Building a nanobody against carbonic anhydrase, one change at a time

The target is a bacterial carbonic anhydrase, possibly one domain of it, with this sequence: MMLSCTNSVRALRGALLSSLLLAANAYAADDAHWGYDQTVSPEHWGELPGDAICAQGVAQSPIALVTAGAAHPQLEVPRFHYATSRVRMLNTGHTVQFTYDNGSTVRVGGNEYKLAQFHFHTPSEHTKDGVEYPLELHLVHTDANGTPALVVGVLIEEGAVNAALFTAFRHLPRHMGEESSPAGALINASALLPHDKAFFQYAGSLTTPPCTQGLQWYVLKQPIQMSDAQIAAFERLPHLNPNNRPLQPLNGRTVSVHSGR
The binder is a nanobody of 119 residues, and it started from this sequence: QVQLQESGGGLVQAGGSLRLSCAASGIISSSNVMAWYRQTPGKQRERIAIIYIDGGTEYVDSVKGRFTISRDDAKNTMYLQMNSLIPEDTAVYYCNLKQITWLGLEEFWGRGTQVTVSS

In silico complex, binder last:
Amino acid sequence: MMLSCTNSVRALRGALLSSLLLAANAYAADDAHWGYDQTVSPEHWGELPGDAICAQGVAQSPIALVTAGAAHPQLEVPRFHYATSRVRMLNTGHTVQFTYDNGSTVRVGGNEYKLAQFHFHTPSEHTKDGVEYPLELHLVHTDANGTPALVVGVLIEEGAVNAALFTAFRHLPRHMGEESSPAGALINASALLPHDKAFFQYAGSLTTPPCTQGLQWYVLKQPIQMSDAQIAAFERLPHLNPNNRPLQPLNGRTVSVHSGR
Amino acid sequence: QVQLQESGGGLVQAGGSLRLSCAASGIISSSNVMAWYRQTPGKQRERIAIIYIDGGTEYVDSVKGRFTISRDDAKNTMYLQMNSLIPEDTAVYYCNLKQITWLGLEEFWGRGTQVTVSS
């Protein structure tokens, strides 16, 4: 069902051309839907009620990551403390999202962030030194208030079978709103991180509406691998390819590189 | 906040038909899934039919071929056409709507409508 719309929405105090009087009500109700193609593509996200920052924000994600110009300051290094979770997948209509069991964290300096979920984009959202990857994984972490605050990005290249995702990628949910929790399937997100923990760090945003800024981004420099078959399994999900937001302007932000050690 | 209101329940003879409606109101995301559940006294509520935004449907075996779920997005209303009713279909029927958020699904329930199938 398109919730676009809906309900009280139409109707209103004049024709669509007279929309100056009716537009707020009709407009909000009919088009409260976003996606990656046609009239709901990323260029239109800022037209949705409450999502103006998608068009107007100056600290948006993703960005082109460039090693050659990156700053090399001393940074607090993220320390990962991920426990094993059940595989609980949801097709959101925009990605397949893995809801993570409570108790897993990343610590940066004196601050602890809880891993809430991870999800995928194809093709990648960030580029690295001009390269667009087949997939990108986002590990989304919340602050003490439950607000998204820190995202770890992992680039994915074609290569070896990814054992950690083997069972999950054979049971990907295909319908928007469909859940999939294969019996006995487990995953530890530590297995989704490359061994080399070098990273880019910058201040950015959610890459989907509401495009909220204030997020700390840590994009790991070394990609992990998935087989051609695993990549294809995600790519052929209906309406989820492509699901990458276009690159956003850096607008003078600092991008830092760190060895991760 | 979404509110759901079921209607169309009542008493019907075995072999008969009923059509349940669920009207949804409030701020409803276009990213939602609707379902019908039913519950008999002493048992857990079970999902009997689900309809995805793309029109795909799934049913439990006990109602396949007899019940049809549908939705009218212009009216924010979901329906359950129940044919060839049997006494075992007697239950309170609940409308369910799940909205997709960045953390998962946000779930809403109606108050339920009684369906009684007499032999």

Carbonic anhydrases are enzymes that interconvert carbon dioxide and bicarbonate. Residues in both chains were numbered straight along the sequence, so the nanobody numbers do not follow an antibody scheme. The structures were computed, and every effect I report rests on an interface score from a structure prediction model, not on a measurement. Whether any of these designs really binds is unknown.

The site on the target is mixed. It has greasy patches around L90, V140, P148 and M176, polar residues such as Q97, T99 and Q117, histidines at H33, H94 and H175, and a pair of acids, E178 and E179. In the starting model, the binder met it mostly with CDR2 and CDR3. From CDR2, Y52 lay against H175, G177 and E178, I53 touched M176, and D54 hydrogen-bonded to H175. E58 sat close to E178, an uneasy pairing of like charges. From CDR3, K98 formed a salt bridge with E179, I100 covered T92, M176 and G177, and L105 rested on L90 and E179. W102 reached A116, V140, T142 and P148, while its backbone hydrogen-bonded to Q97 and Q117. V33, in CDR1, touched G177.

The first step was a change of D to S at position 54, in CDR2. It was predicted to weaken binding, so the starting design remained the working design. D54 had hydrogen-bonded to the target's H175. With S54 the model gave no placement worth trusting, so the new contacts cannot be read. Serine is smaller and uncharged, and losing the negative charge beside a histidine may have been the cost.

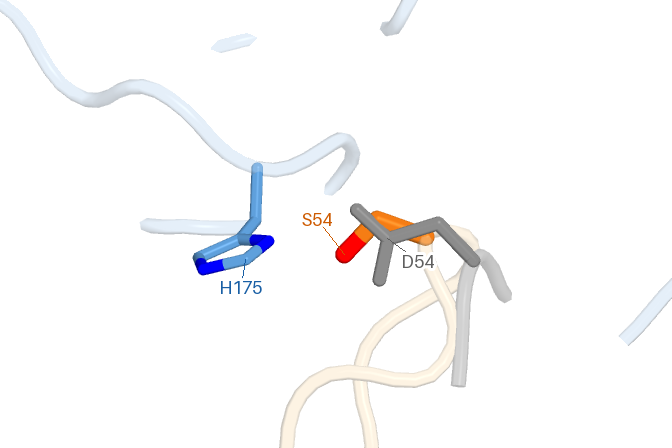
Close-up of D to S at position 54, laid onto the earlier pose, with the old side chain in gray, the new one in orange and the target's H175 in blue. These views use one predicted model apiece and draw its polar contacts as dashes; the text follows the consensus of the predictions, so the two can differ.

Next came T to I at position 101, in CDR3. The modelled interaction got much stronger, and this change was carried forward. The residue itself doesn't explain why: T101 had only grazed the target's Q97, and I101 made no lasting contact at all. What moved was the binder as a whole. S31 now touched M176, D54 packed against H175 as well as hydrogen-bonding to it, and L103 met T99, while the W102 backbone gave up its hydrogen bond to Q117. The benefit may therefore have come through the new placement.

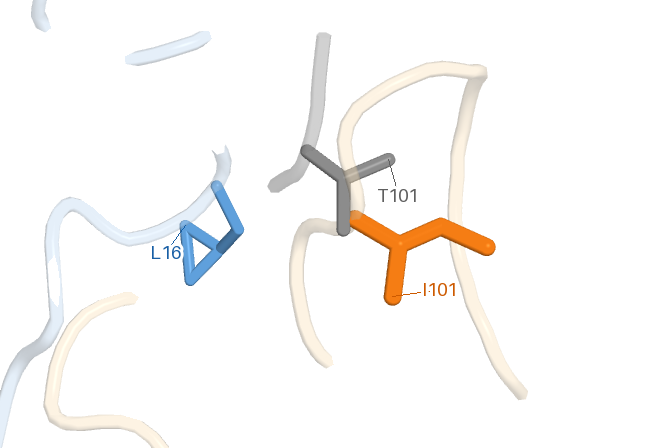
Close-up of T to I at position 101, with the target's L16 drawn.

The following step took S to F at position 31, in CDR1. This was predicted to impair binding, and the working design kept its serine. S31 had rested on M176. F31 still did, and added H33 and H94, so by contacts alone it looked richer. The binder shifted too, and the phenylalanine may simply have been too bulky for the arrangement around it.

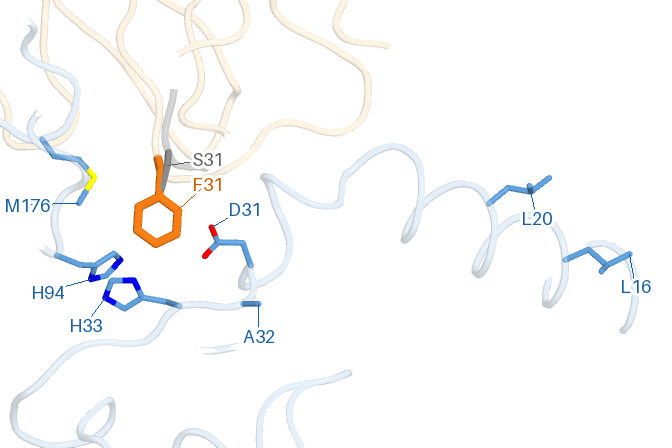
Close-up of S to F at position 31, with the target's L16, L20, D31, A32, H33, H94 and M176 drawn.

Then L to P at position 105, in CDR3. Predicted binding fell sharply, and the change was dropped. L105 had packed against the target's L90 and E179, and P105 made only faint contact with the same two. The pose moved, and other contacts went with it: S31 came off M176, and L103 lost T99 and Q117. Proline is smaller and stiffens the backbone, which could have disturbed the loop as well as the contact.

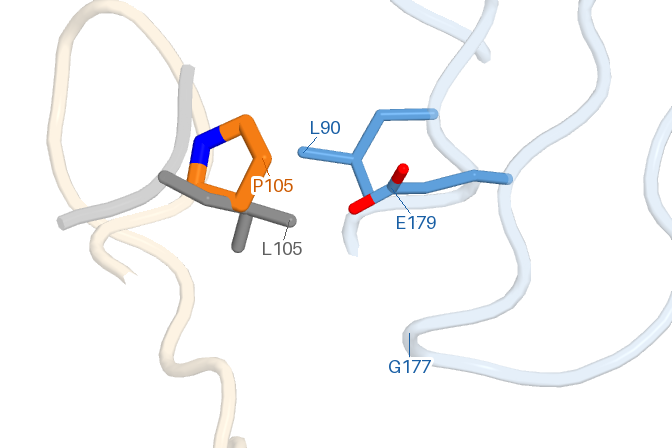
Close-up of L to P at position 105, with the target's L90, G177 and E179 drawn.

One position earlier, the next step put R in place of G at position 104. This was predicted to be very harmful, so the glycine stayed. G104 made only slight contact with L90 and Q97 on the target. With R104, the model reached no dependable pose. A likely reason is size: glycine has no side chain, and arginine's is long.

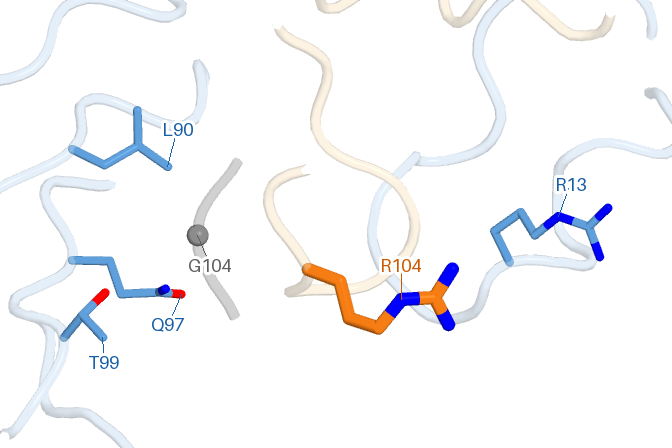
Close-up of G to R at position 104, laid onto the earlier pose, with the target's R13, L90, Q97 and T99 drawn.

The same position was then changed from G to T. The modelled interaction again became far weaker, and the working design was left alone. Here too G104 had only brushed L90 and Q97, and the variant had no reliable placement to compare. Threonine is much smaller than arginine and carries no charge, which suggests that even a modest side chain was unwelcome here.

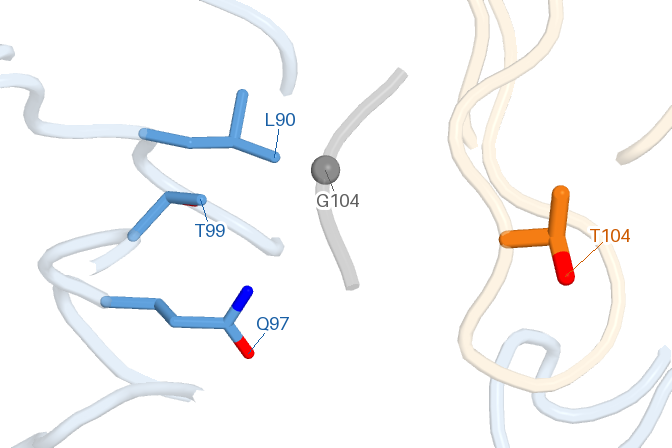
Close-up of G to T at position 104, laid onto the earlier pose, with the target's L90, Q97 and T99 drawn.

In CDR2, Y was changed to H at position 52. Binding was predicted to weaken greatly, and Y52 was kept. In the working design by then, the tyrosine packed against H175 and E178. No trustworthy pose came back for H52. Histidine is also a ring, but a smaller and more polar one, so it probably offered less to pack with.

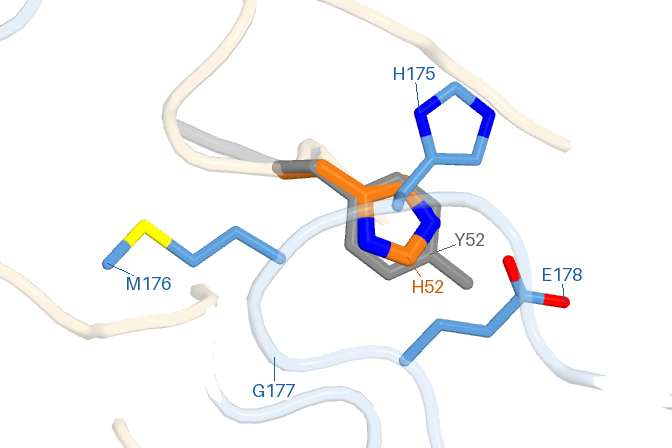
Close-up of Y to H at position 52, laid onto the earlier pose, with the target's H175, M176, G177 and E178 drawn.

Back in CDR3, the change was W to V at position 102. It was predicted to be severely harmful, and it went no further. W102 had covered T142 and P148, with its backbone hydrogen-bonded to Q97. The model could not place V102 with confidence. Valine is greasy too, but far smaller, and could hardly fill the space of a tryptophan.

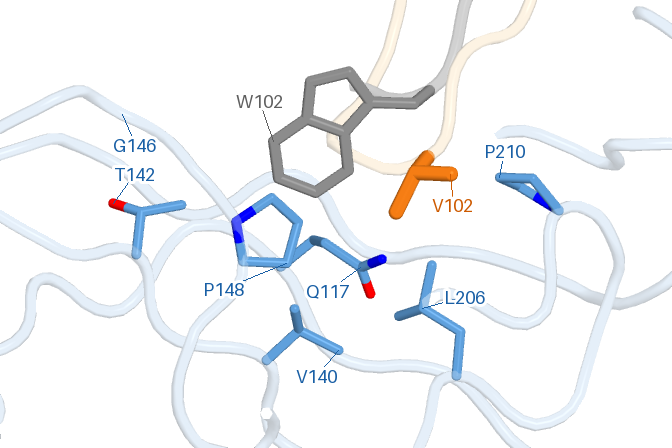
Close-up of W to V at position 102, with the target's Q117, V140, T142, G146, P148, L206 and P210 drawn.

Position 52 came up again, now Y to M. Predicted binding dropped by a wide margin, so the tyrosine held its place. M52 made only light contact with H175 and H239, where Y52 had packed on H175 and E178. The binder shifted: S30 and I53 found H33, and R47 formed a salt bridge with E178, but S31 and I53 lost M176 and V33 lost G177. Methionine is greasy but has no aromatic ring, which may be what was missed.

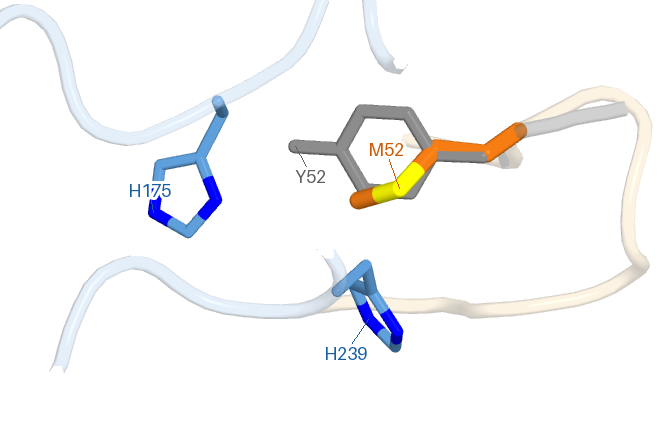
Close-up of Y to M at position 52, with the old binder laid onto the new pose and the target's H175 and H239 drawn.

The next step tried Y to Q at the same position. This, too, was predicted to impair binding badly, and the working design did not change. Q52 moved over to M176 and left H175 and E178. With the shift, S30 packed on A32 and hydrogen-bonded to its backbone, while S31 and I53 lost M176 and V33 lost G177. Glutamine is polar and has no ring, so it was a poor stand-in for tyrosine's broad face.

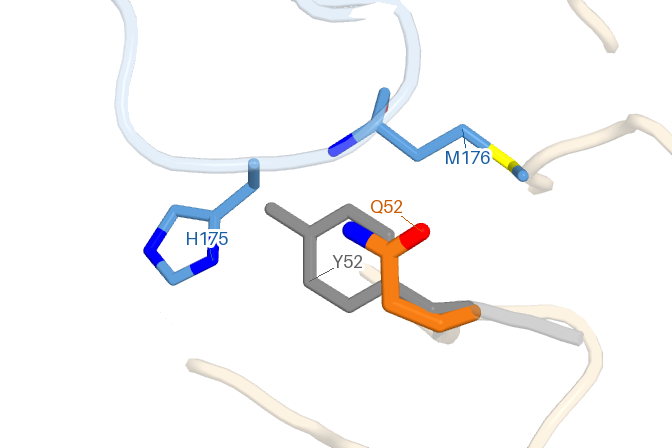
Close-up of Y to Q at position 52, with the old binder laid onto the new pose and the target's H175 and M176 drawn.

Then Y to W at position 52. The modelled interaction got weaker, though the drop was less severe than with H, M or Q, and Y52 stayed. W52 kept the packing on H175 and E178 and even added a hydrogen bond to H175. As the pose shifted, E58 swapped its uneasy closeness to E178 for a hydrogen bond to H175, and the L103 backbone hydrogen-bonded to T99. D54, however, lost its contacts with H175. Tryptophan's larger size may have crowded D54 out.

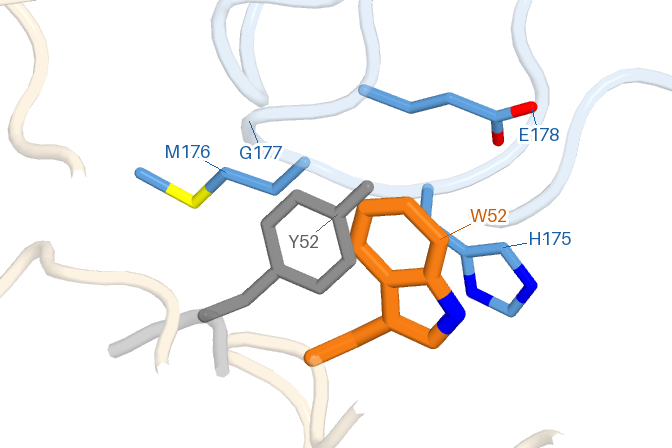
Close-up of Y to W at position 52, with the target's H175, M176, G177 and E178 drawn.

The step after that was Y to N, again at position 52. It was predicted to be strongly harmful and was not kept. N52 barely reached M176, and the binder sat in a different pose altogether. Asparagine is small and polar, so it could not replace the tyrosine's packing on H175 and E178.

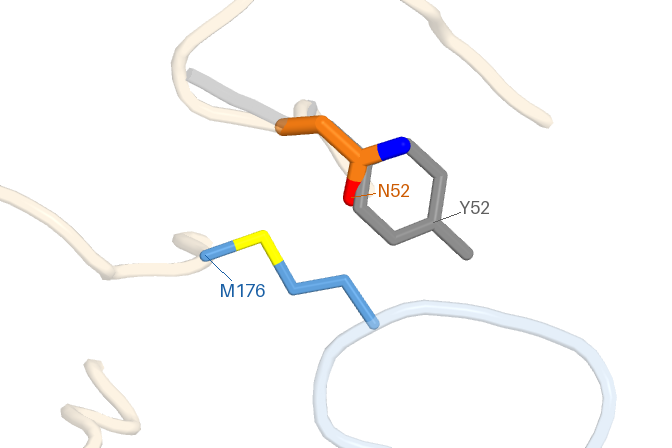
Close-up of Y to N at position 52, with the old binder laid onto the new pose and the target's M176 drawn.

In CDR1, S was changed to I at position 31. This was predicted to strengthen binding, and it became part of the working design. S31 had touched only M176, whereas I31 packed on both M176 and H94. The pose shifted, and I100 came away from G177. Isoleucine offers a greasy surface that serine lacks, without the bulk of the phenylalanine tried earlier.

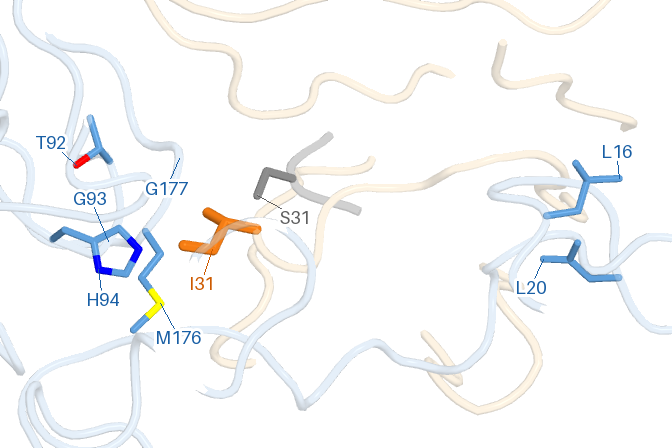
Close-up of S to I at position 31, with the target's L16, L20, T92, G93, H94, M176 and G177 drawn.

With I31 in place, Y to N at position 52 was tried once more. Predicted binding again became much weaker, and the tyrosine remained. Y52 still packed on H175 and E178, while N52 gave no pose firm enough to interpret. The new neighbor in CDR1 had not made a small polar residue any more acceptable.

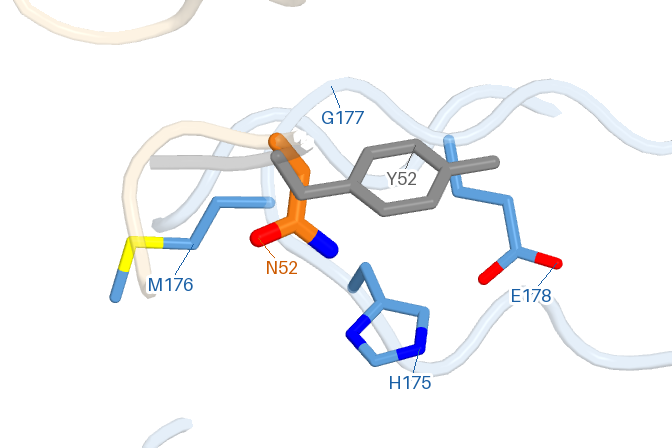
Close-up of Y to N at position 52 in the later design, laid onto the earlier pose, with the target's H175, M176, G177 and E178 drawn.

G to M at position 104 followed. It was predicted to be highly damaging, and the glycine was retained. G104 still had only marginal contact with L90 and Q97, and M104 came without a credible placement. Methionine is greasy, so a lack of polarity did not rescue this position; added bulk remains the simplest explanation.

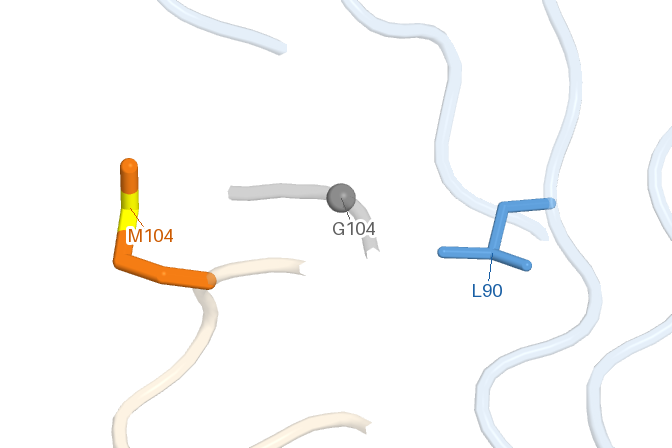
Close-up of G to M at position 104, laid onto the earlier pose, with the target's L90 drawn.

Y to W at position 52 also returned, now beside I31. This time the modelled interaction became far weaker, and the working design was unchanged. The contacts do not explain it. W52 packed on H175 and E178 just as Y52 had, and E58 was no longer crowded against E178, which ought to have helped if anything.

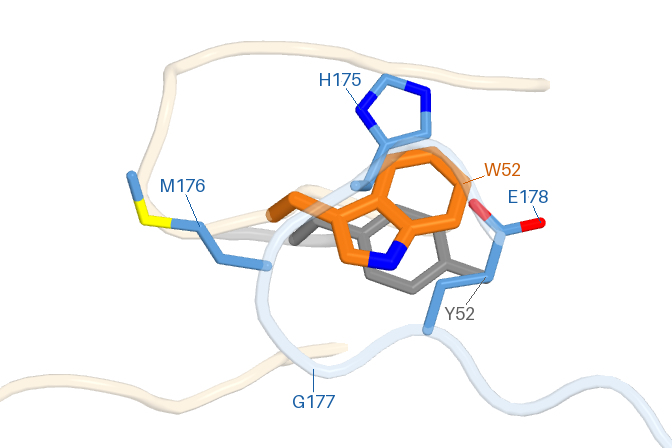
Close-up of Y to W at position 52 in the later design, with the target's H175, M176, G177 and E178 drawn.

Next was I to F at position 100, in CDR3. Binding was predicted to suffer heavily, and I100 stayed. It had packed on L90 and T92, but the model offered no convincing pose for F100. Both residues are greasy, so the larger, flat ring may not have suited the space.

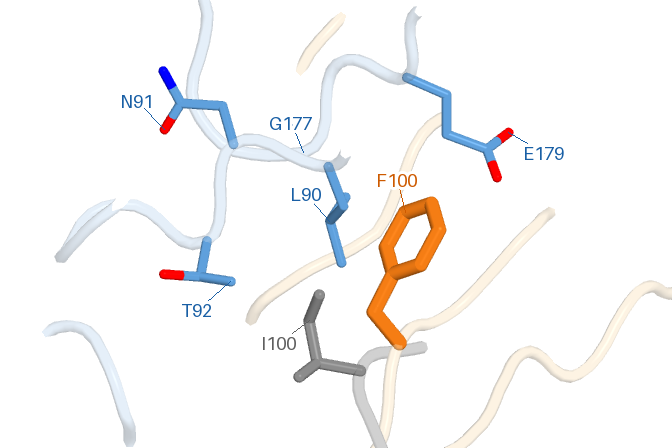
Close-up of I to F at position 100, with the target's L90, N91, T92, G177 and E179 drawn.

That was the end of the run, and the best design overall was the one carrying I31 and I101: QVQLQESGGGLVQAGGSLRLSCAASGIISSINVMAWYRQTPGKQRERIAIIYIDGGTEYVDSVKGRFTISRDDAKNTMYLQMNSLIPEDTAVYYCNLKQIIWLGLEEFWGRGTQVTVSS

Its predicted binding was much stronger than the starting design's, though the model was only moderately confident in the interface.

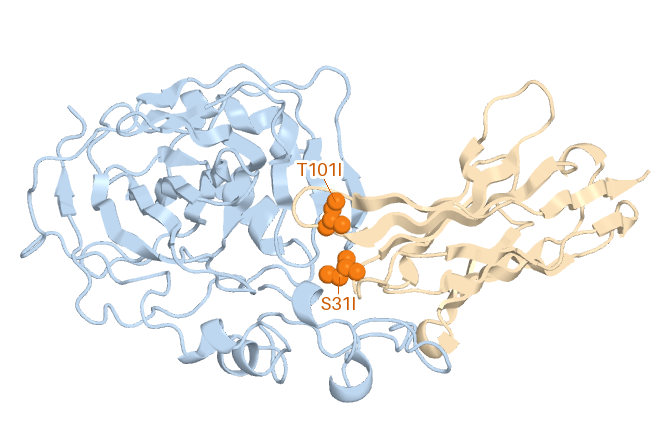
The whole final complex, with the target in pale blue, the binder in pale orange and the side chains that differ from the start as orange spheres.

So what does this target want from a binder? The predictions favor a tyrosine at 52, against H175 and E178: smaller, polar or non-aromatic replacements all did badly, and tryptophan lost too, even with its contacts intact. They favor an acid at 54 beside H175, though only serine was tried against it. In CDR1, position 31 did best with a mid-sized greasy side chain near M176 and H94; serine gave less, and phenylalanine overshot.

In CDR3, the predictions favor tryptophan at 102 over T142 and P148, leucine at 105 on L90 and E179, and isoleucine at 100 near L90 and T92, each judged against a single alternative. Position 104 is best left as glycine, since charged, polar and greasy side chains all failed there. Isoleucine at 101 helped a great deal without touching the target steadily, so its reason remains open. K98, paired with E179, and E58, uncomfortably near E178, were never changed; a positive charge facing these acids makes sense, but that is general chemistry and was not tested here. Above all, avoid added bulk at 104, proline at 105, and anything at 52 that gives up tyrosine.